Student: What surface does this antibody Fv cover on its target, a polyketide synthase sequence from Streptomycetaceae?
The target is: MSTDSLTTLRGELATMSGDEAIVLIEDKVAELAAAVLHTSVDRIDRTSRLDLLGIDSLMFLELSTALHRHLGCDIPTLELMGAAHLPDIAKRALHRIQRPGSPDPTTTVAVPERSEHA
The starting antibody is: VH: EVQLVESGGGLVKPGGSLRLSCAASGFLFDFYAMHWVRQAPGKGLEWVSSINSSGSRIYYADSVKGRFTISRDNSGNSLFLQMNSLRVEDTAVYYCARIFVSSSSGPYYIHRVNWGQGTLVTVSS VL: QSVLTQTPSASGTPGQRVTISCSGSRSNIGDNAIYWFQQFPGAAPQLLIYRDDNRPSGVPARFSGSKSDTSASLAISGLRSEDEAHYYCAALEGGNRIVVFGGGTKVTVL

This is the structural model for those sequences.
Amino acid sequence: MSTDSLTTLRGELATMSGDEAIVLIEDKVAELAAAVLHTSVDRIDRTSRLDLLGIDSLMFLELSTALHRHLGCDIPTLELMGAAHLPDIAKRALHRIQRPGSPDPTTTVAVPERSEHA
Amino acid sequence: EVQLVESGGGLVKPGGSLRLSCAASGFLFDFYAMHWVRQAPGKGLEWVSSINSSGSRIYYADSVKGRFTISRDNSGNSLFLQMNSLRVEDTAVYYCARIFVSSSSGPYYIHRVNWGQGTLVTVSS
Amino acid sequence: QSVLTQTPSASGTPGQRVTISCSGSRSNIGDNAIYWFQQFPGAAPQLLIYRDDNRPSGVPARFSGSKSDTSASLAISGLRSEDEAHYYCAALEGGNRIVVFGGGTKVTVL
Repeated sequence: MSTDSLTTLRGELATMSGDEAIVLIEDKVAELAAAVLHTSVDRIDRTSRLDLLGIDSLMFLELSTALHRHLGCDIPTLELMGAAHLPDIAKRALHRIQRPGSPDPTTTVAVPERSEHA
Repeated sequence: EVQLVESGGGLVKPGGSLRLSCAASGFLFDFYAMHWVRQAPGKGLEWVSSINSSGSRIYYADSVKGRFTISRDNSGNSLFLQMNSLRVEDTAVYYCARIFVSSSSGPYYIHRVNWGQGTLVTVSS
Repeated sequence: QSVLTQTPSASGTPGQRVTISCSGSRSNIGDNAIYWFQQFPGAAPQLLIYRDDNRPSGVPARFSGSKSDTSASLAISGLRSEDEAHYYCAALEGGNRIVVFGGGTKVTVL
């Protein structure tokens, strides 16, 4: 995600209540998960455990890459695998986007080549 | 600042076609569903069509179904309405709108609405 | 689609309270949140009240919304000449993908 896009996202989130902000991020997370699963966002049960949705280890890597690309947040694949459901992922993403003095998108420790993502 | 700028309105004869465009800026366009809403002269607001953020879900009012096609170009921050088989009753100002609706836990709510200034479509012999 | 019915007009003098009604069914009012839009001549509508009684940032406190079983109301206290506009109620319908608008109420400041 570009610096300009992340600045725009943070600017919009700053004008929202917490309830509004989480809805926006959760809707985007569900859209990204649906793309990873090759299914419609309307077919995603957001209250379901992630393993019951059919997200495997490779798909968690794809989702982590998609979250970085589209939300500018870095959630390790192992942390995603431990999340309860999509709303939980959205809360983790929103927290990272909203961190005061948050580093730019390139400050994640030992960021690997993006090309190793599916 | 959210900006929505419609274009492509004009005068067209019944049975004709017209393509409306809406240029979006000041927000991440691919995060939001987009809508067309129209207002006939001296009349109220009428919802016409919506398209979700990815473009995978599209909805139309019964009055335009089969004649109008909504589409979006997320890389170009643009929303479109292709209007075919136009009728006199389609005469209206057409607004591009961002209507942010929750689809997550709890009841569905409109959280935010932004409108363009509208573009006039006149269908007349 | 269902119908939201508004009184076509309302008027008052500066300083008065004006109330606008929006009538419908339980399926479009009682079961749903109601929204109000303000539209000045030649301009696009703007969100005035959301989820029955909430004001967006920048909307003066003299605007208030309320809702009961099959009707909703917008009240303007301390009416000012700049409040002269059309006011529309709205609700979501059909799985929250369709927006239903009322017919509008023209408020005139005498």

Tutor: It covers a mostly helical patch where the hydrophobic Leu9, Val23, Leu24 and Leu71 lie among the charged Glu12, Glu20, Asp27 and Lys28. Antibody residues carry HC or LC, for heavy or light chain, and are numbered sequentially along each; all other residues are the target's. Every structure and binding change here is computed, and none is confirmed by measurement.

Student: What happens with arginine in place of HC Gly26, glutamate for HC Asp30, glycine for HC Tyr59 and tyrosine for HC Phe100?

Tutor: Predicted affinity falls, so the start remains the working design. The pose shifts, and HC Tyr100 in CDR-H3 gains a hydrogen bond to Asp27 but loses the phenylalanine's packing on Val23. HC Glu30 keeps the salt bridge to Lys28, and the other mutated positions make little contact. A hydroxyl may suit this hydrophobic spot poorly, though no mutation is isolated.

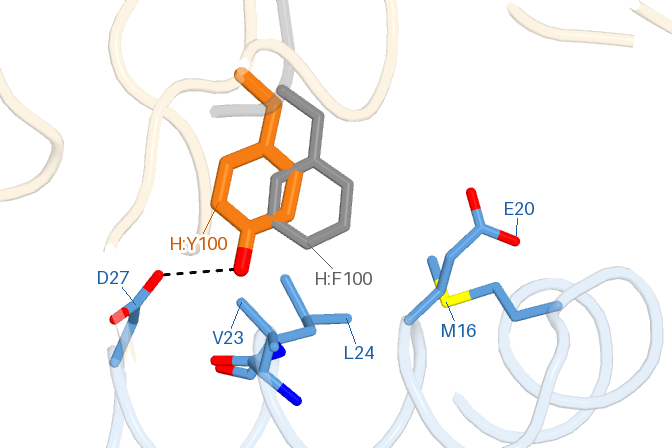
Tyrosine in place of HC Phe100, with the old side chain gray, the new one orange and target residues, including Val23, Leu24 and Asp27, blue. Here and below, any dashes link polar atoms that lie close in one sampled model; the description keeps to bonds found in a majority of the models.

Student: And tyrosine in place of HC His111?

Tutor: That is predicted to be helpful, and it joins the working design. The histidine in CDR-H3 rests against Glu20, while tyrosine also reaches Val23. Its larger ring probably buries more hydrophobic surface.

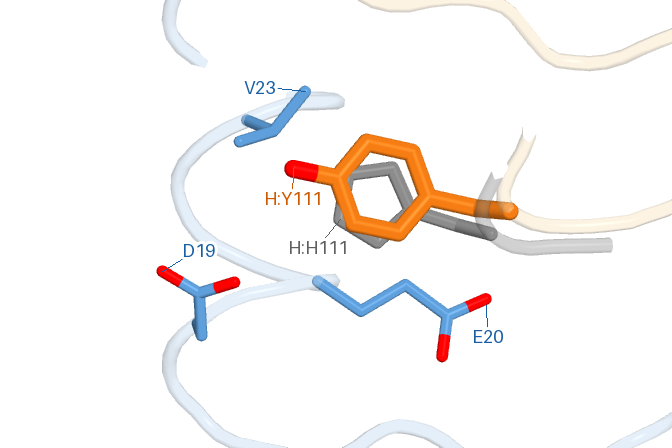
Tyrosine in place of HC His111, near Asp19, Glu20 and Val23.

Student: Next, tryptophan in place of HC Phe27, proline for HC Phe31 and valine for HC Ser102?

Tutor: Predicted affinity is far lower, and we keep none of them. No reliable pose emerges, so the new contacts are unknown. HC Phe31 in CDR-H1 normally nestles among Leu9, Leu24, Lys28 and Leu71. Proline lacks that reach and constrains the backbone, making it a plausible but unproven culprit.

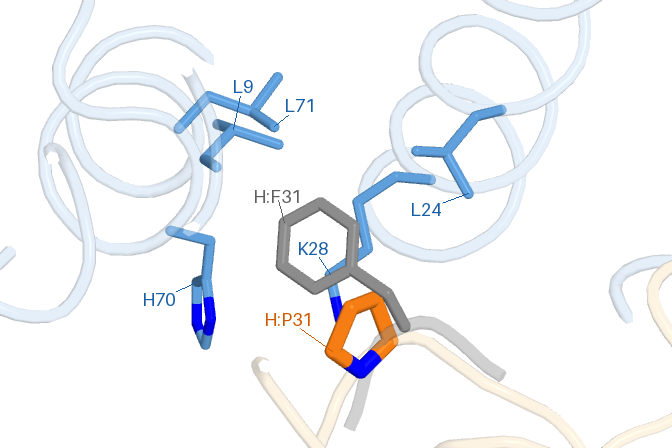
Proline in place of HC Phe31, with Leu9, Leu24, Lys28 and Leu71.

Student: How about glycine in place of HC Ala33, tyrosine for HC Ser104, asparagine for LC Asp52 and lysine for LC Asn54?

Tutor: This design comes out ahead in the prediction, and all four carry forward. Where serine only grazes the target, HC Tyr104 in CDR-H3 hydrogen-bonds to Glu26 and lies against Glu26 and Arg46. The others make no lasting contact, although the LC mutations add positive charge, which may suit an acidic target. The credit cannot be divided.

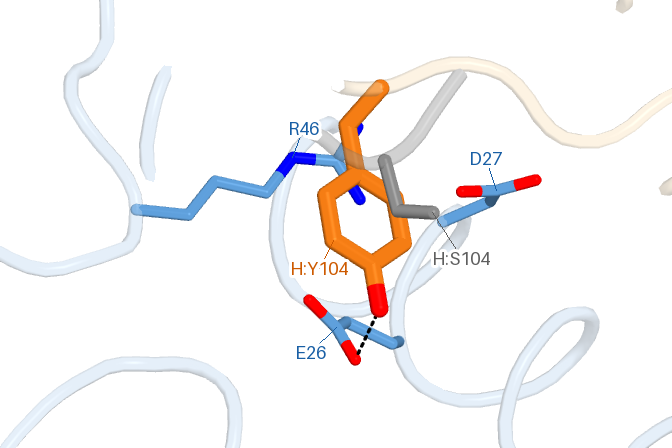
Tyrosine in place of HC Ser104, beside Glu26, Asp27 and Arg46.

Student: What does phenylalanine in place of HC Arg112 do?

Tutor: It makes a much poorer predicted binder, with no dependable pose, so arginine stays. This CDR-H3 residue forms a salt bridge with Glu20 and hydrogen bonds with Thr15. Phenylalanine can supply neither, which likely explains the loss.

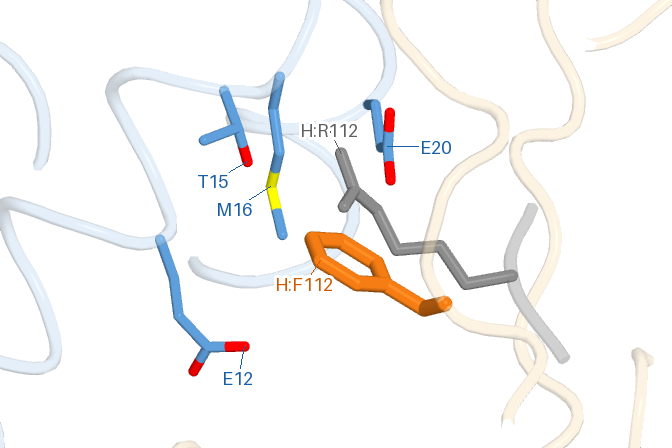
Phenylalanine in place of HC Arg112, with Thr15, Met16 and Glu20.

Student: And asparagine in place of HC Ser54?

Tutor: Predicted affinity is essentially unchanged, and serine remains. In CDR-H2, asparagine settles against Glu31, which serine only brushes in the working design. That extra contact apparently adds little.

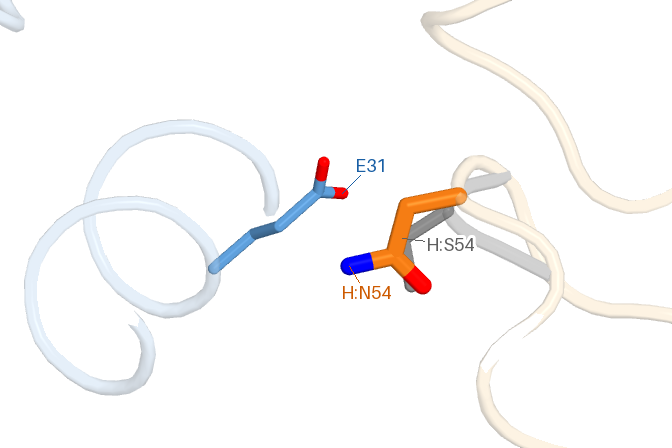
Asparagine in place of HC Ser54, next to Glu31.

Student: What about arginine in place of HC Asp30, serine for HC Phe31 and tyrosine for HC Arg98?

Tutor: The combination is predicted to be very harmful and is dropped. There is no trustworthy pose, but chemistry suggests reasons. Arginine puts positive charge where aspartate pairs with Lys28, serine cannot fill the leucine patch, and tyrosine cannot replace HC Arg98's salt bridge to Glu12. Any of these could matter.

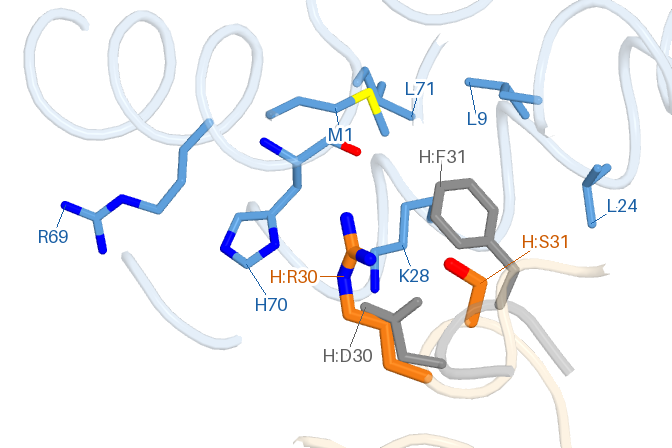
Serine in place of HC Phe31 and arginine in place of HC Asp30, near Leu24, Lys28 and Leu71.

Student: Then alanine in place of HC Leu28, glutamate for HC Arg57 and tryptophan for HC Phe100?

Tutor: Predicted affinity rises, and this becomes the working design. In a shifted pose, HC Trp100 retains the contacts with Glu20, Val23 and Leu24 and adds Met16. HC Ala28 gives up Ser5 and Thr8, keeps Leu9 and makes a backbone hydrogen bond to Glu12.

Student: Do the charges fit too?

Tutor: Less well. HC Glu57 in CDR-H2 turns a salt bridge with Asp42 into a meeting of like charges, and HC Asp30 loses its salt bridge to Lys28. The broader tryptophan ring may outweigh those costs, but the gain belongs to the whole set.

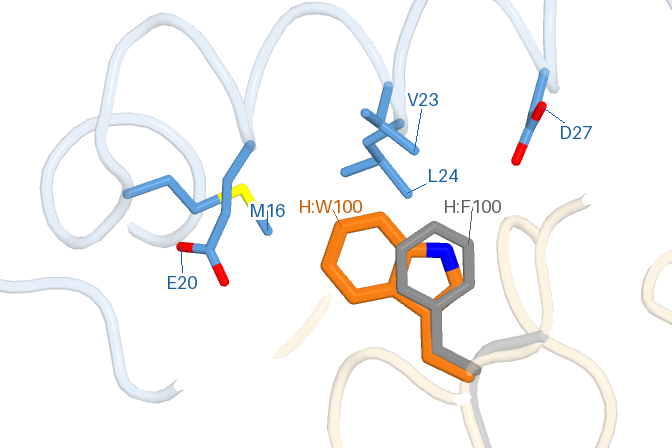
Tryptophan in place of HC Phe100, among Met16, Glu20, Val23 and Leu24.

Student: What follows from alanine in place of HC Ser102, lysine for HC Tyr108 and tryptophan for HC Tyr111?

Tutor: The design falls far behind in the prediction and is set aside. These CDR-H3 mutations remove HC Ser102's hydrogen bond to Asp27, HC Tyr108's bond to Asp42, and HC Tyr111's packing on the target's Val23, Val111 and Pro112. The lysine lies against Asp19 and Glu20, but the pose moves and HC Trp100 loses much of its packing.

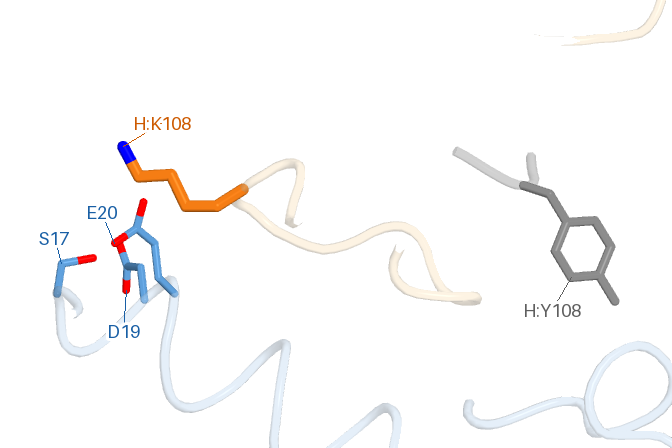
Lysine in place of HC Tyr108, near Ser17, Asp19 and Glu20.

Student: And tryptophan in place of HC Tyr111 alone?

Tutor: Predicted affinity is lower, so tyrosine stays. Tryptophan holds none of its contacts, and the pose shifts, taking HC Trp100 off Met16 and Glu20. Since tyrosine beats both histidine and tryptophan in the predictions, this site seems to want a ring of just its size and shape.

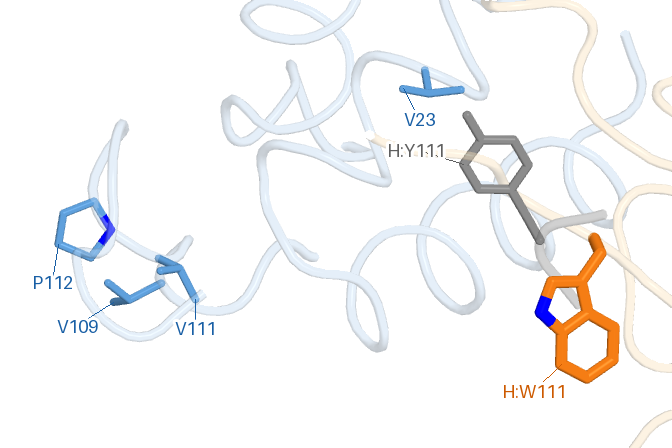
Tryptophan in place of HC Tyr111, with the target's Val23, Val111 and Pro112.

Student: How does phenylalanine in place of HC Tyr108 fare?

Tutor: It is predicted to be harmless, with no gain, and is not adopted. Removing the hydroxyl ends the hydrogen bond to Asp42, so that bond appears dispensable.

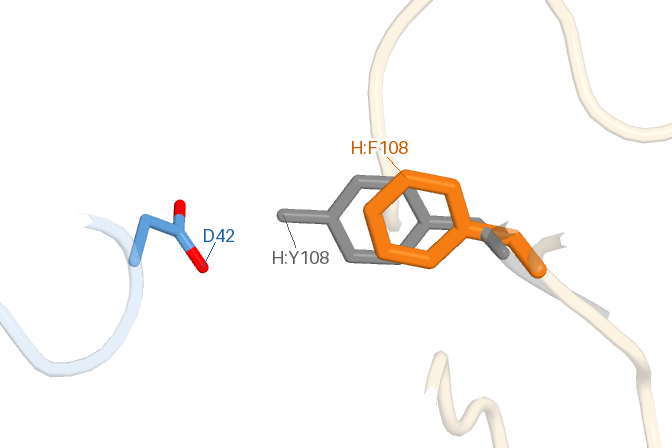
Phenylalanine in place of HC Tyr108, with Asp42.

Student: And glutamate in place of HC Tyr104?

Tutor: Predicted affinity holds about level, and we keep tyrosine. By now its ring touches Ile22, Val23, Glu26 and the target's Val111 and Arg114, whereas glutamate retains only Val23. A new salt bridge from LC Arg97 to Asp42 might compensate, but the contacts do not really explain this tolerance.

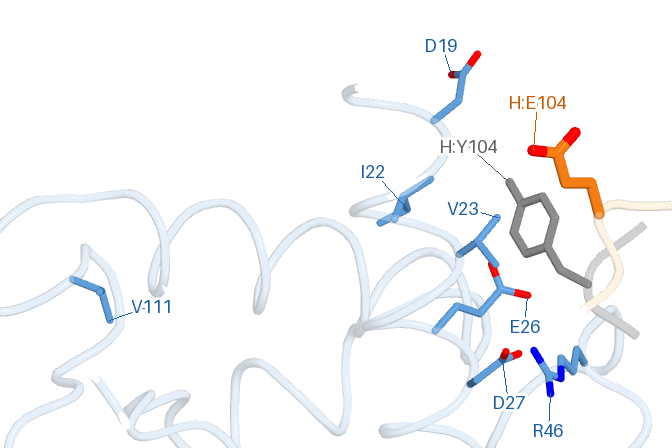
Glutamate in place of HC Tyr104, near Ile22, Val23 and Glu26.

Student: What about tryptophan in place of HC Phe27, glutamate for HC Asp30 and threonine for HC Arg98?

Tutor: Predicted affinity drops sharply, leaving the working design unchanged. The pose shifts, and none of the new residues holds on to the target. Both the salt bridge to Glu12 and HC Asp30's backbone hydrogen bond to Lys28 disappear. Threonine is too short and uncharged to stand in for arginine, though its share of the loss is unknown.

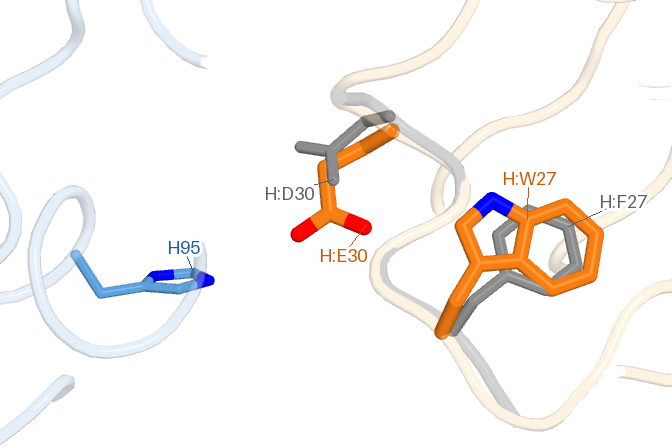
Glutamate in place of HC Asp30 and tryptophan in place of HC Phe27, with the target's His95.

Student: And isoleucine in place of HC Phe31, tyrosine for HC Trp100 and arginine for HC Tyr111?

Tutor: This is a poorer predicted binder and is not carried forward. In a shifted pose, HC Ile31 and HC Tyr100 each pack only against Leu24, and HC Arg111 only against Val23. New hydrogen bonds, including HC Tyr100's to Asp27, apparently cannot repay the lost aromatic packing.

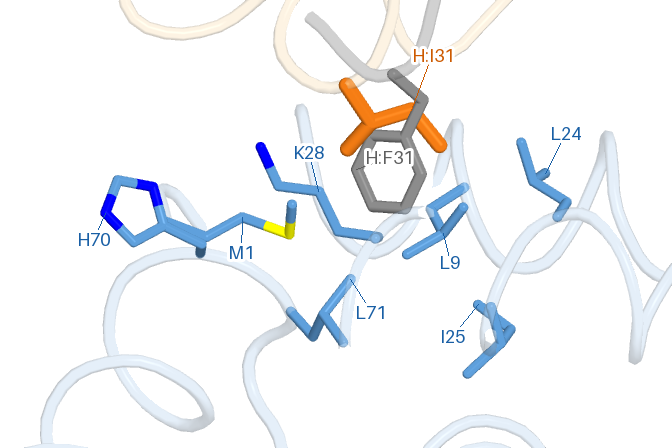
Isoleucine in place of HC Phe31, with Leu9, Leu24, Lys28 and Leu71.

Student: What happens with asparagine in place of HC Phe27, glycine for both HC Tyr32 and HC Arg98, and isoleucine for LC Pro56?

Tutor: It comes out far behind in the prediction, without a credible pose, and is discarded. HC Tyr32 normally hydrogen-bonds to Glu12 and leans on Leu24, while HC Arg98 pairs with Glu12's charge. The glycines remove both side chains, a likely cause. The other two positions scarcely reach the target, but could affect loop shape.

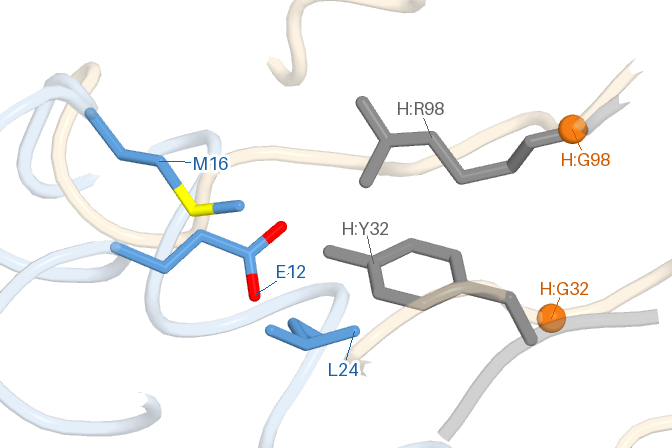
Glycine in place of HC Tyr32 and HC Arg98, with Glu12, Met16 and Leu24.

Student: Which design is best overall?

Tutor: The working design, with HC Ala28, Gly33, Glu57, Trp100, Tyr104 and Tyr111, plus LC Asn52 and Lys54. Its predicted affinity is far higher than the start's, and its interface is modelled with confidence.
Its sequence is: VH: EVQLVESGGGLVKPGGSLRLSCAASGFAFDFYGMHWVRQAPGKGLEWVSSINSSGSEIYYADSVKGRFTISRDNSGNSLFLQMNSLRVEDTAVYYCARIWVSSYSGPYYIYRVNWGQGTLVTVSS VL: QSVLTQTPSASGTPGQRVTISCSGSRSNIGDNAIYWFQQFPGAAPQLLIYRNDKRPSGVPARFSGSKSDTSASLAISGLRSEDEAHYYCAALEGGNRIVVFGGGTKVTVL

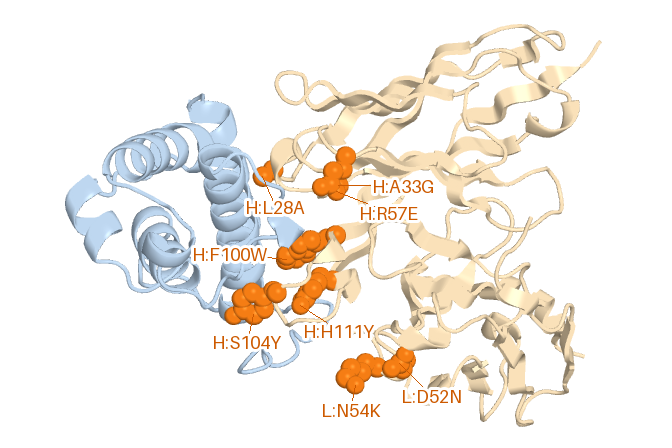
The final complex, with the target pale blue, the binder pale orange and side chains that differ from the start as orange spheres.

Student: So what does this target want from a binder?

Tutor: The predictions favor aromatic rings over its hydrophobic patch: phenylalanine at HC 31 against the leucines, tryptophan at HC 100 across Met16, Val23 and Leu24, and tyrosine at HC 111 against Val23. They also favor partners for its glutamates: HC Arg112 for Glu20, and HC Arg98 with HC Tyr32 for Glu12. The evidence is clearest at HC 111 and 112, where mutations appear alone; the rest is inferred from combinations.

HC 54, 104 and 108 tolerate the substitutions tried, and HC Glu57 need not be copied as a principle, given its like-charged neighbour. The predictions argue against removing the arginines at HC 98 and 112, shrinking HC Phe31, putting tryptophan at HC 111, or trading broad hydrophobic packing for extra hydrogen bonds.